# Exploring an antibody interface with an ASCH domain protein

The target was an ASCH domain-containing protein from Aeromicrobium, possibly a single domain of a longer chain. The site combined its N-terminal loop, the adjoining strand and two helical patches, and was rich in arginine.

Target sequence: MTFTLRAGDRVMVNGRLRNVTALDAVWAPRVRDRLVELARVRSTTTYGALKEDLGLPHPANGFGRILDLVAEDCRRRQEPRLDALVVTVEHDEVGAGHGEGAAAQREKVYAHWV

The binder was an antibody Fv with a heavy chain (HC) and a light chain (LC), each numbered sequentially.

Starting design: VH: QVQLQESGAEVMKPGASVKISCKATGYSFADYSMEWMKQRPGGGLEYIGEIIPLVSNTYYNEKFKGKATFTADTSSNTAYMQLSSLTSEDSAVYYCARLTNPGEYWGQGTTLTVSS VL: DIELTQSPATLSVTPGDSVSLSCRASQSVVNFLHWYQQKSHEPPRLLIKYASELASGIPSRFSGSGSGTDFTLSINSVETEDFGMYFCGQSFNRLITFGGGTKLEIK

Here is the predicted structure of the unmutated complex.
Amino acid sequence: MTFTLRAGDRVMVNGRLRNVTALDAVWAPRVRDRLVELARVRSTTTYGALKEDLGLPHPANGFGRILDLVAEDCRRRQEPRLDALVVTVEHDEVGAGHGEGAAAQREKVYAHWV
Amino acid sequence: QVQLQESGAEVMKPGASVKISCKATGYSFADYSMEWMKQRPGGGLEYIGEIIPLVSNTYYNEKFKGKATFTADTSSNTAYMQLSSLTSEDSAVYYCARLTNPGEYWGQGTTLTVSS
Amino acid sequence: DIELTQSPATLSVTPGDSVSLSCRASQSVVNFLHWYQQKSHEPPRLLIKYASELASGIPSRFSGSGSGTDFTLSINSVETEDFGMYFCGQSFNRLITFGGGTKLEIK
Repeated sequence: MTFTLRAGDRVMVNGRLRNVTALDAVWAPRVRDRLVELARVRSTTTYGALKEDLGLPHPANGFGRILDLVAEDCRRRQEPRLDALVVTVEHDEVGAGHGEGAAAQREKVYAHWV
Repeated sequence: QVQLQESGAEVMKPGASVKISCKATGYSFADYSMEWMKQRPGGGLEYIGEIIPLVSNTYYNEKFKGKATFTADTSSNTAYMQLSSLTSEDSAVYYCARLTNPGEYWGQGTTLTVSS
Repeated sequence: DIELTQSPATLSVTPGDSVSLSCRASQSVVNFLHWYQQKSHEPPRLLIKYASELASGIPSRFSGSGSGTDFTLSINSVETEDFGMYFCGQSFNRLITFGGGTKLEIK
């Protein structure tokens, strides 16, 4: 596991205490690794593309929790938030848990990994 | 209260295999990662790897790939580590642990002695 | 692999002394550095997590400091039950690694 969070860990994310599930612990590290690859080439992706590329088993409404865990891992590592690379089809910002300045956050990510 | 109970000490011949068990009580065994550590005489600790019992997902320290194999039986709340092709370098105390927050729990250790 | 180097290897003290143990990482682990105590024939016991957070049930005479590559465990007024081995361990990478340990022994 290339991730700071283990199955069963309790973590505070967006003001809520969450348990890292077994599926989260398998798939969040893989999402992180893919986002690092994209960061190195100054790219973005969408949830749909990630799900297809990695074969994520989570339902669509569970994807936000995976991104929140990736963001928390980044925070713990003192790295820019990789979840900022996941954009909607409509070019909206990453979901409600992202925070302000998604484009600025993406530039920090690129500066860190490129 | 969380408890990890390991199987008893083992004395083995070179070339054999051994299976060490770790029975968990006091928490939802299947939902928590379980880690394995080796401690040689003289005190050095090494991380062998981990298993997520619910889905049998494993990670191994490269040093132990081909040496250690993790399994878990969620019906008996028991994790297993098999060590193969034993040599004297495998003589150590082996710990299972649950390192997840908020609490950290370790088994009592299983002493393995490999002698010819 | 992230290598952890502990110093000194052995520290001989009299009960009541205050001591500091060092752990140096080969690369930054941020604050993902944990301290353990181990007595003979027992599993390790977590003392300090995340460089400075006292683990549940651990006496306040134990404290941790540092970040990045340089970490210190301090014991204020060593008690007789404190003698034993002390290890640092890091969890910044998936591959957990440990220091070689410091033996705290009675002078």

All structures and outcomes here were computed, so they are predictions of binding and not measurements.

At the start, the HC's first and third binding loops met the target from Arg6 to Arg10, while its second loop covered the helix bearing Ala22, Ala25 and Val26. The LC touched the target's N-terminus and the patch from Arg76 to Gln78. Each mutant was compared with the parent sequence, meaning the best design up to that point.

## HC Glu35Tyr

HC Glu35Tyr was expected to hurt badly. The glutamate had formed a salt bridge with target Arg6, and the mutant could not be placed reliably on the target. Tyrosine removed a charge, but its bulky ring may also have crowded the space around the arginine.

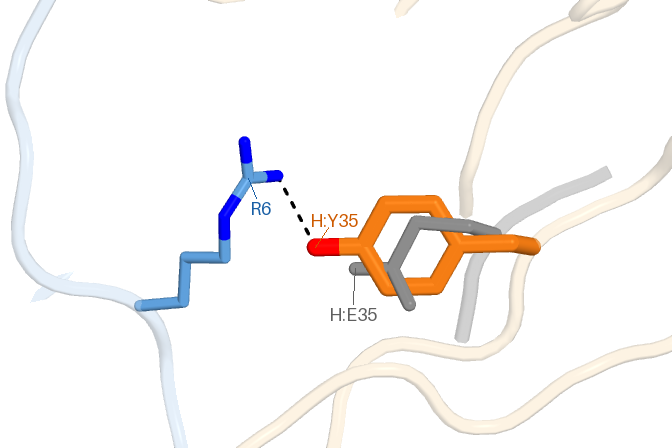
HC Glu35Tyr beside target Arg6, with the old side chain gray, the new one orange and target residues blue. Here and below, any dashes link polar atoms that lie close in one sampled model; some don't hold up in repeat predictions, and the text doesn't count them.

## HC Asn101Lys

With HC Asn101Lys, predicted binding fell sharply. Asn101 had hydrogen bonded to target Asp9 through its backbone and also bonded to the backbone of target Arg10. No dependable complex emerged with lysine, whose long, positive side chain probably could not replace a short amide against that strand.

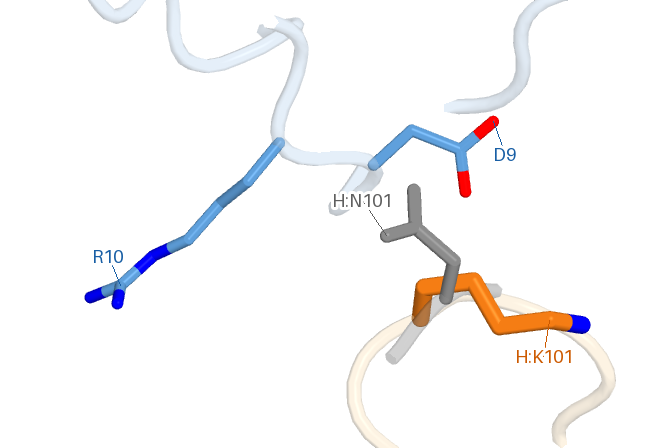
HC Asn101Lys with target Asp9 and Arg10.

## HC Ser33Lys and LC Phe32Ile

Pairing HC Ser33Lys with LC Phe32Ile was expected to do serious harm. Ser33 had rested against target Arg6 and hydrogen bonded to the backbone of Ala7, while Phe32 had covered target Thr4 and Arg76. The mutant's position was uncertain, and either a lysine near Arg6 or the lost ring could have been responsible.

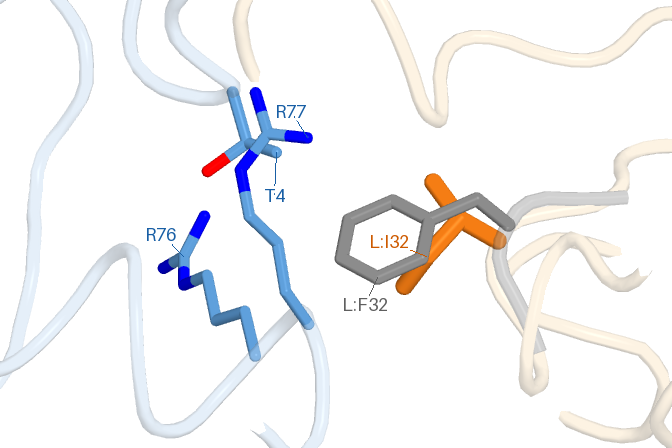
LC Phe32Ile, overlaid on the parent complex, with target Thr4, Arg76 and Arg77.

## HC Asp31Met and HC Glu50Phe

HC Asp31Met plus HC Glu50Phe was also expected to hurt greatly, and gave no convincing arrangement. Asp31 had made a backbone hydrogen bond with target Gly8, which methionine could in principle keep. Phenylalanine could not keep Glu50's salt bridge to target Arg6, making it the likelier cause, though neither substitution was tested alone.

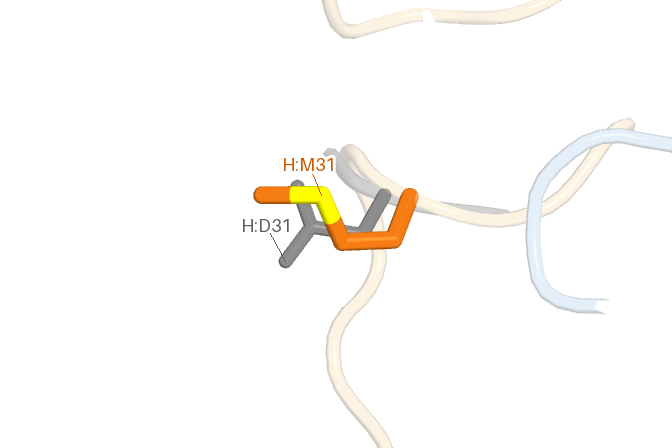
HC Asp31Met, overlaid on the parent complex, with no target residue near enough to draw.

## HC Ser33His and HC Ile52Leu

A large predicted loss followed HC Ser33His with HC Ile52Leu. Both original residues had touched target Ala7, and Ile52 had also lain against Ala22 and Ala25. The mutant found no clear fit. Alanines allow a close approach, so an added ring or a differently branched side chain might have been hard to accommodate.

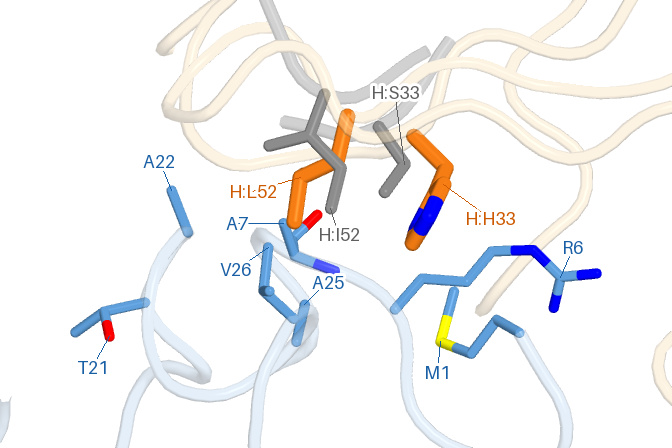
HC Ser33His and HC Ile52Leu, overlaid on the parent complex, near target Arg6, Ala7, Ala22 and Ala25.

## HC Asp31Glu

HC Asp31Glu was expected to make little difference, and the parent sequence was retained. Glutamate preserved the backbone-to-backbone hydrogen bond with target Gly8. That bond did not involve the side chain, which probably explains why extra length changed so little.

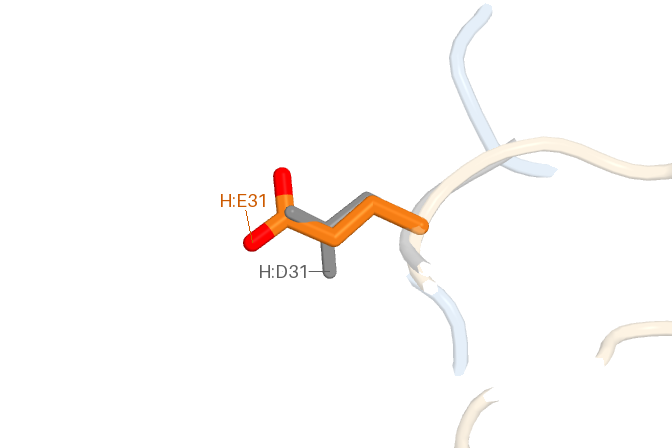
HC Asp31Glu, with no target residue close enough to appear.

## HC Asn101Arg and LC Phe32His

Together, HC Asn101Arg and LC Phe32His were expected to hurt severely. The modelled complex became unreliable, putting in doubt both Asn101's bonds to target Asp9 and Arg10 and Phe32's contact with target Thr4 and Arg76. Arginine echoed the earlier lysine, although the smaller, more polar histidine ring may have contributed.

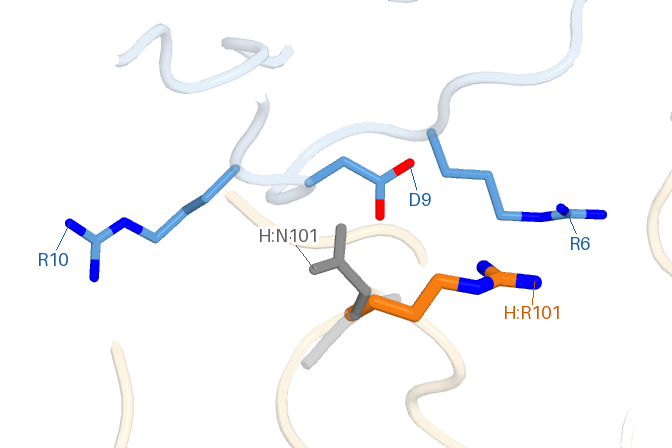
HC Asn101Arg with target Arg6, Asp9 and Arg10.

## HC Gly103Asp and LC Arg94Glu

The mutant carrying HC Gly103Asp and LC Arg94Glu was predicted to bind far worse and had no well-defined placement. Gly103 had lacked any steady target contact, whereas Arg94 had leaned on target Met1 and Thr2. Replacing glycine can strain a loop, and glutamate may have suited Met1 poorly, but the contacts did not settle the cause.

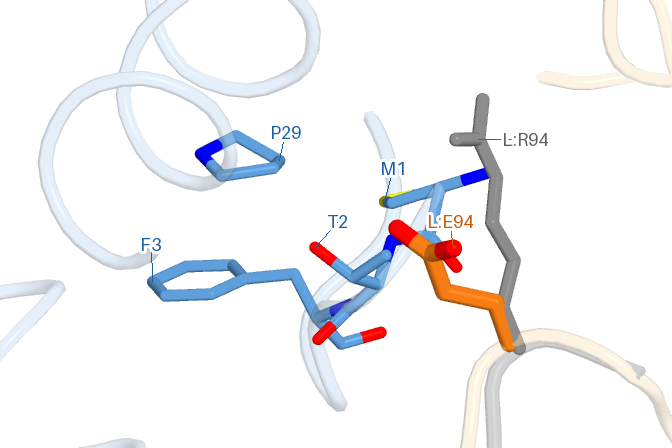
LC Arg94Glu, overlaid on the parent complex, near target Met1, Thr2 and Phe3.

## HC Asn57Thr and HC Pro102Tyr

Combining HC Asn57Thr with HC Pro102Tyr was expected to hurt substantially. Asn57 had sat against target Val26, and Pro102 had only grazed target Arg10. With no trustworthy structure for the mutant, branching at position 57 and bulk at position 102 both remained possible explanations.

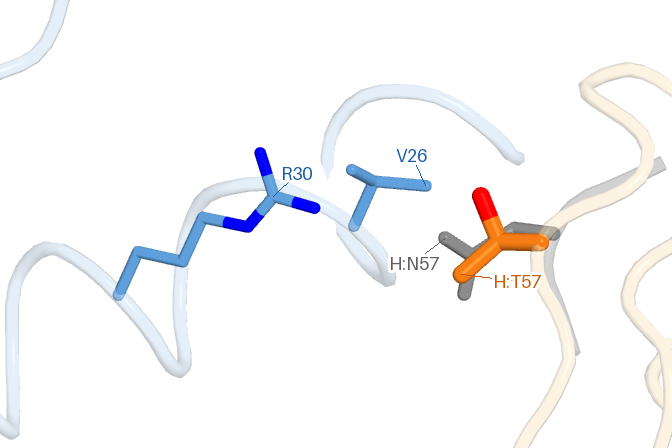
HC Asn57Thr, overlaid on the parent complex, with target Val26 and Arg30.

## LC Arg94Met

LC Arg94Met left predicted binding about the same and was not adopted. Methionine kept the contact with target Met1, lost Thr2 and gained a backbone hydrogen bond to Arg6. Meanwhile, HC Thr100 traded target Gly8 for Arg6. A long side chain apparently served here without needing a positive charge.

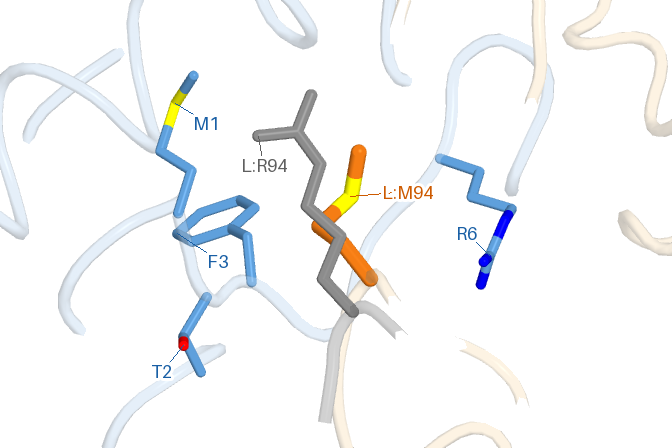
LC Arg94Met with target Met1, Thr2, Phe3 and Arg6.

## HC Tyr32Phe and LC Phe92Leu

HC Tyr32Phe with LC Phe92Leu was expected to help, and this mutant became the parent sequence. Like their predecessors, HC Phe32 lay against target Gly8 and LC Leu92 against target Arg77, while HC Thr100 lost its Gly8 contact. Both substitutions trimmed a side chain and left a hydrophobic surface, but the contacts did not explain the gain or show which mattered.

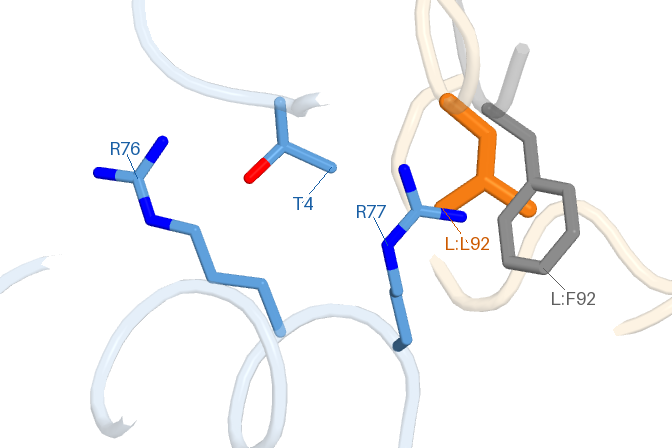
LC Phe92Leu with target Thr4, Arg76 and Arg77.

## LC Tyr50Asn and LC Leu92Thr

LC Tyr50Asn and LC Leu92Thr together were expected to hurt considerably, leaving the binding arrangement unresolved. Tyr50 had brushed target Arg76, and Leu92 had contacted target Arg77. Arginine offers a hydrocarbon stem as well as a charge, and these smaller, polar replacements may have covered it poorly.

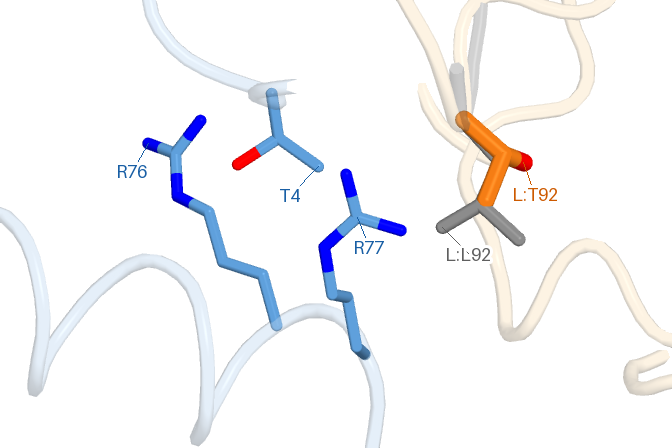
LC Leu92Thr, overlaid on the parent complex, with target Thr4, Arg76 and Arg77.

## HC Ser33Phe and HC Asn101Gly

Predicted binding dropped steeply with HC Ser33Phe and HC Asn101Gly, and no credible complex was found. The original residues had hydrogen bonded to target Ala7 and to Asp9 and Arg10, respectively. Neither replacement had a side chain able to hydrogen bond, so either could have loosened the hold on this stretch.

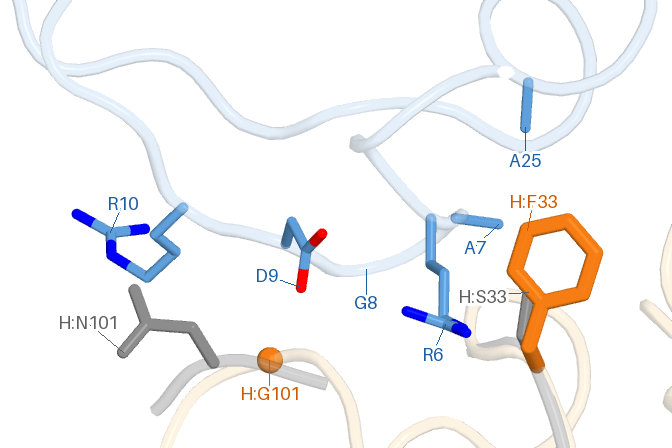
HC Ser33Phe and HC Asn101Gly, overlaid on the parent complex, along target Arg6 to Arg10.

## HC Leu54Arg

On its own, HC Leu54Arg was expected to hurt badly. Leucine had made a hydrophobic contact with target Ala22, whereas the mutant had no reliable docking position. An alanine methyl group offers nothing to a charged or polar side chain, which likely made arginine a poor match.

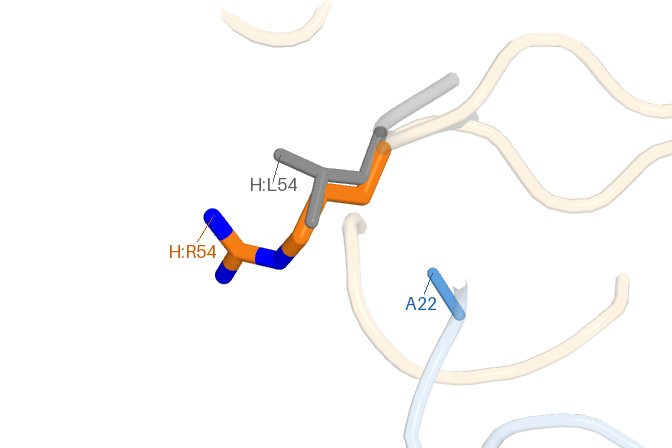
HC Leu54Arg beside target Ala22.

## HC Pro102Glu

HC Pro102Glu was expected to help and was carried forward. Proline had by now been resting against target Arg10, and glutamate kept that contact while adding a salt bridge. HC Thr100 regained target Gly8 and HC Asn101 settled against Asp9, although HC Asp31 lost its bond to Gly8. The new charge pair was the most plausible source of the gain.

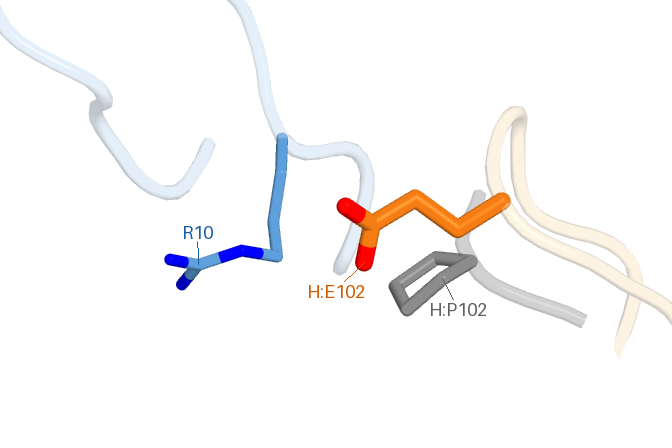
HC Pro102Glu beside target Arg10.

## HC Glu35Gln and LC Ser91Gln

The pair HC Glu35Gln and LC Ser91Gln was expected to help, and both joined the parent sequence. Position 35 gave up its salt bridge and only skimmed target Arg6, while position 91 went from a marginal contact to a hydrogen bond with that arginine. The longer reach of Gln91 may have compensated, though neither substitution was isolated. The salt bridge was dispensable in this setting, suggesting that bulk had contributed to the earlier tyrosine result.

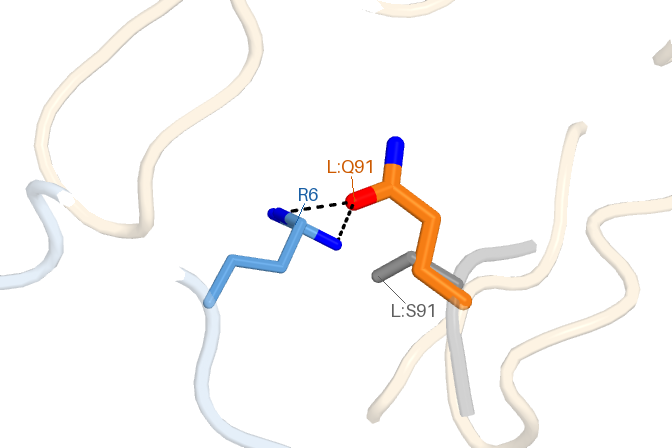
LC Ser91Gln beside target Arg6.

## HC Ser33Tyr and HC Leu54His

HC Ser33Tyr alongside HC Leu54His was expected to hurt heavily. Ser33 had bonded to the backbone of target Ala7 and Leu54 had covered target Ala22, but the mutant could not be positioned with any certainty. Crowding at the first site or polarity at the second would each fit the earlier results.

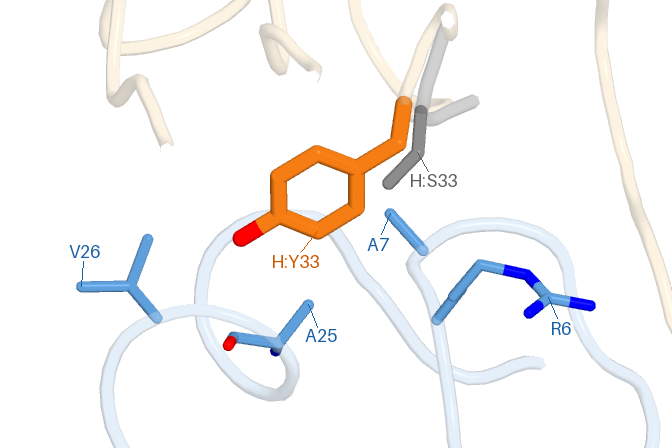
HC Ser33Tyr, overlaid on the parent complex, with target Arg6, Ala7, Ala25 and Val26.

## HC Phe32Ile and HC Ser33Asp

HC Phe32Ile with HC Ser33Asp was expected to hurt markedly. Ile32 still touched target Gly8, and Asp33 kept the Ala7 hydrogen bonds while contacting Arg6. However, the binder shifted, losing both HC Glu102's salt bridge to target Arg10 and LC Gln91's bond to Arg6. Local contacts survived, apparently at the expense of those farther away.

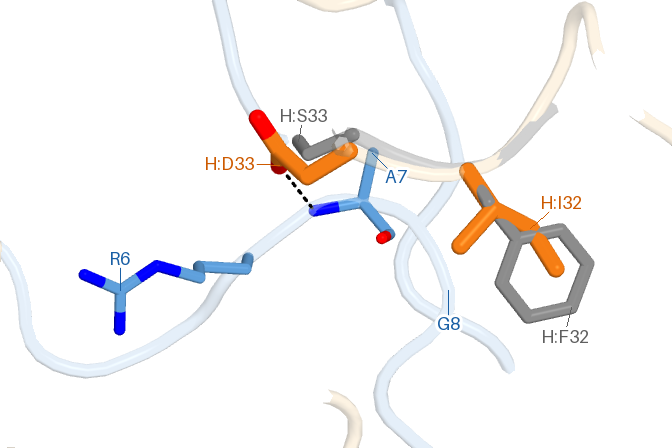
HC Phe32Ile and HC Ser33Asp with target Arg6, Ala7 and Gly8.

## What this target wants from a binder

The best design carried HC Tyr32Phe, Glu35Gln and Pro102Glu, together with LC Ser91Gln and Phe92Leu. It was predicted to bind far better than the starting design, with a confidently modelled interface.

Final design: VH: QVQLQESGAEVMKPGASVKISCKATGYSFADFSMQWMKQRPGGGLEYIGEIIPLVSNTYYNEKFKGKATFTADTSSNTAYMQLSSLTSEDSAVYYCARLTNEGEYWGQGTTLTVSS VL: DIELTQSPATLSVTPGDSVSLSCRASQSVVNFLHWYQQKSHEPPRLLIKYASELASGIPSRFSGSGSGTDFTLSINSVETEDFGMYFCGQQLNRLITFGGGTKLEIK

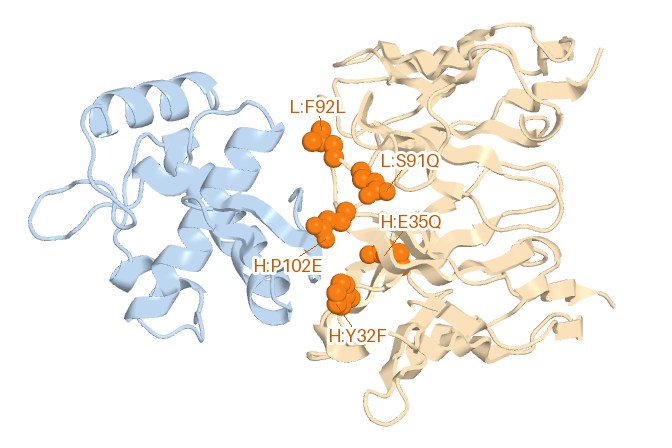
The final complex, with the target pale blue, the binder pale orange and side chains that differ from the start as orange spheres.

The predictions favored a close fit along target Arg6 to Arg10: a small serine at HC 33 bonding to Ala7, phenylalanine at HC 32 over Gly8, asparagine at HC 101 against Asp9 and Arg10, and glutamate at HC 102 pairing with Arg10. Target Arg6 was well served by a hydrogen bond from LC Gln91, with glutamine at HC 35.

Around that core, they favored hydrophobic HC Ile52, Leu54 and Val55 against the helix bearing target Ala22. Near target Arg76 and Arg77, the preferred designs kept aromatic LC Phe32 and Tyr50 and a leucine at LC 92, although that leucine's contact was not evident in the final model. HC 31 and LC 94 each tolerated a replacement.

The predictions argued against tyrosine at HC 35 and positive charge at HC 54 or 101. Every mutant that enlarged HC Ser33 also fared far worse, though always alongside another substitution. Overall, they favored preserving the tight backbone contacts and giving the target's arginines well-placed polar partners.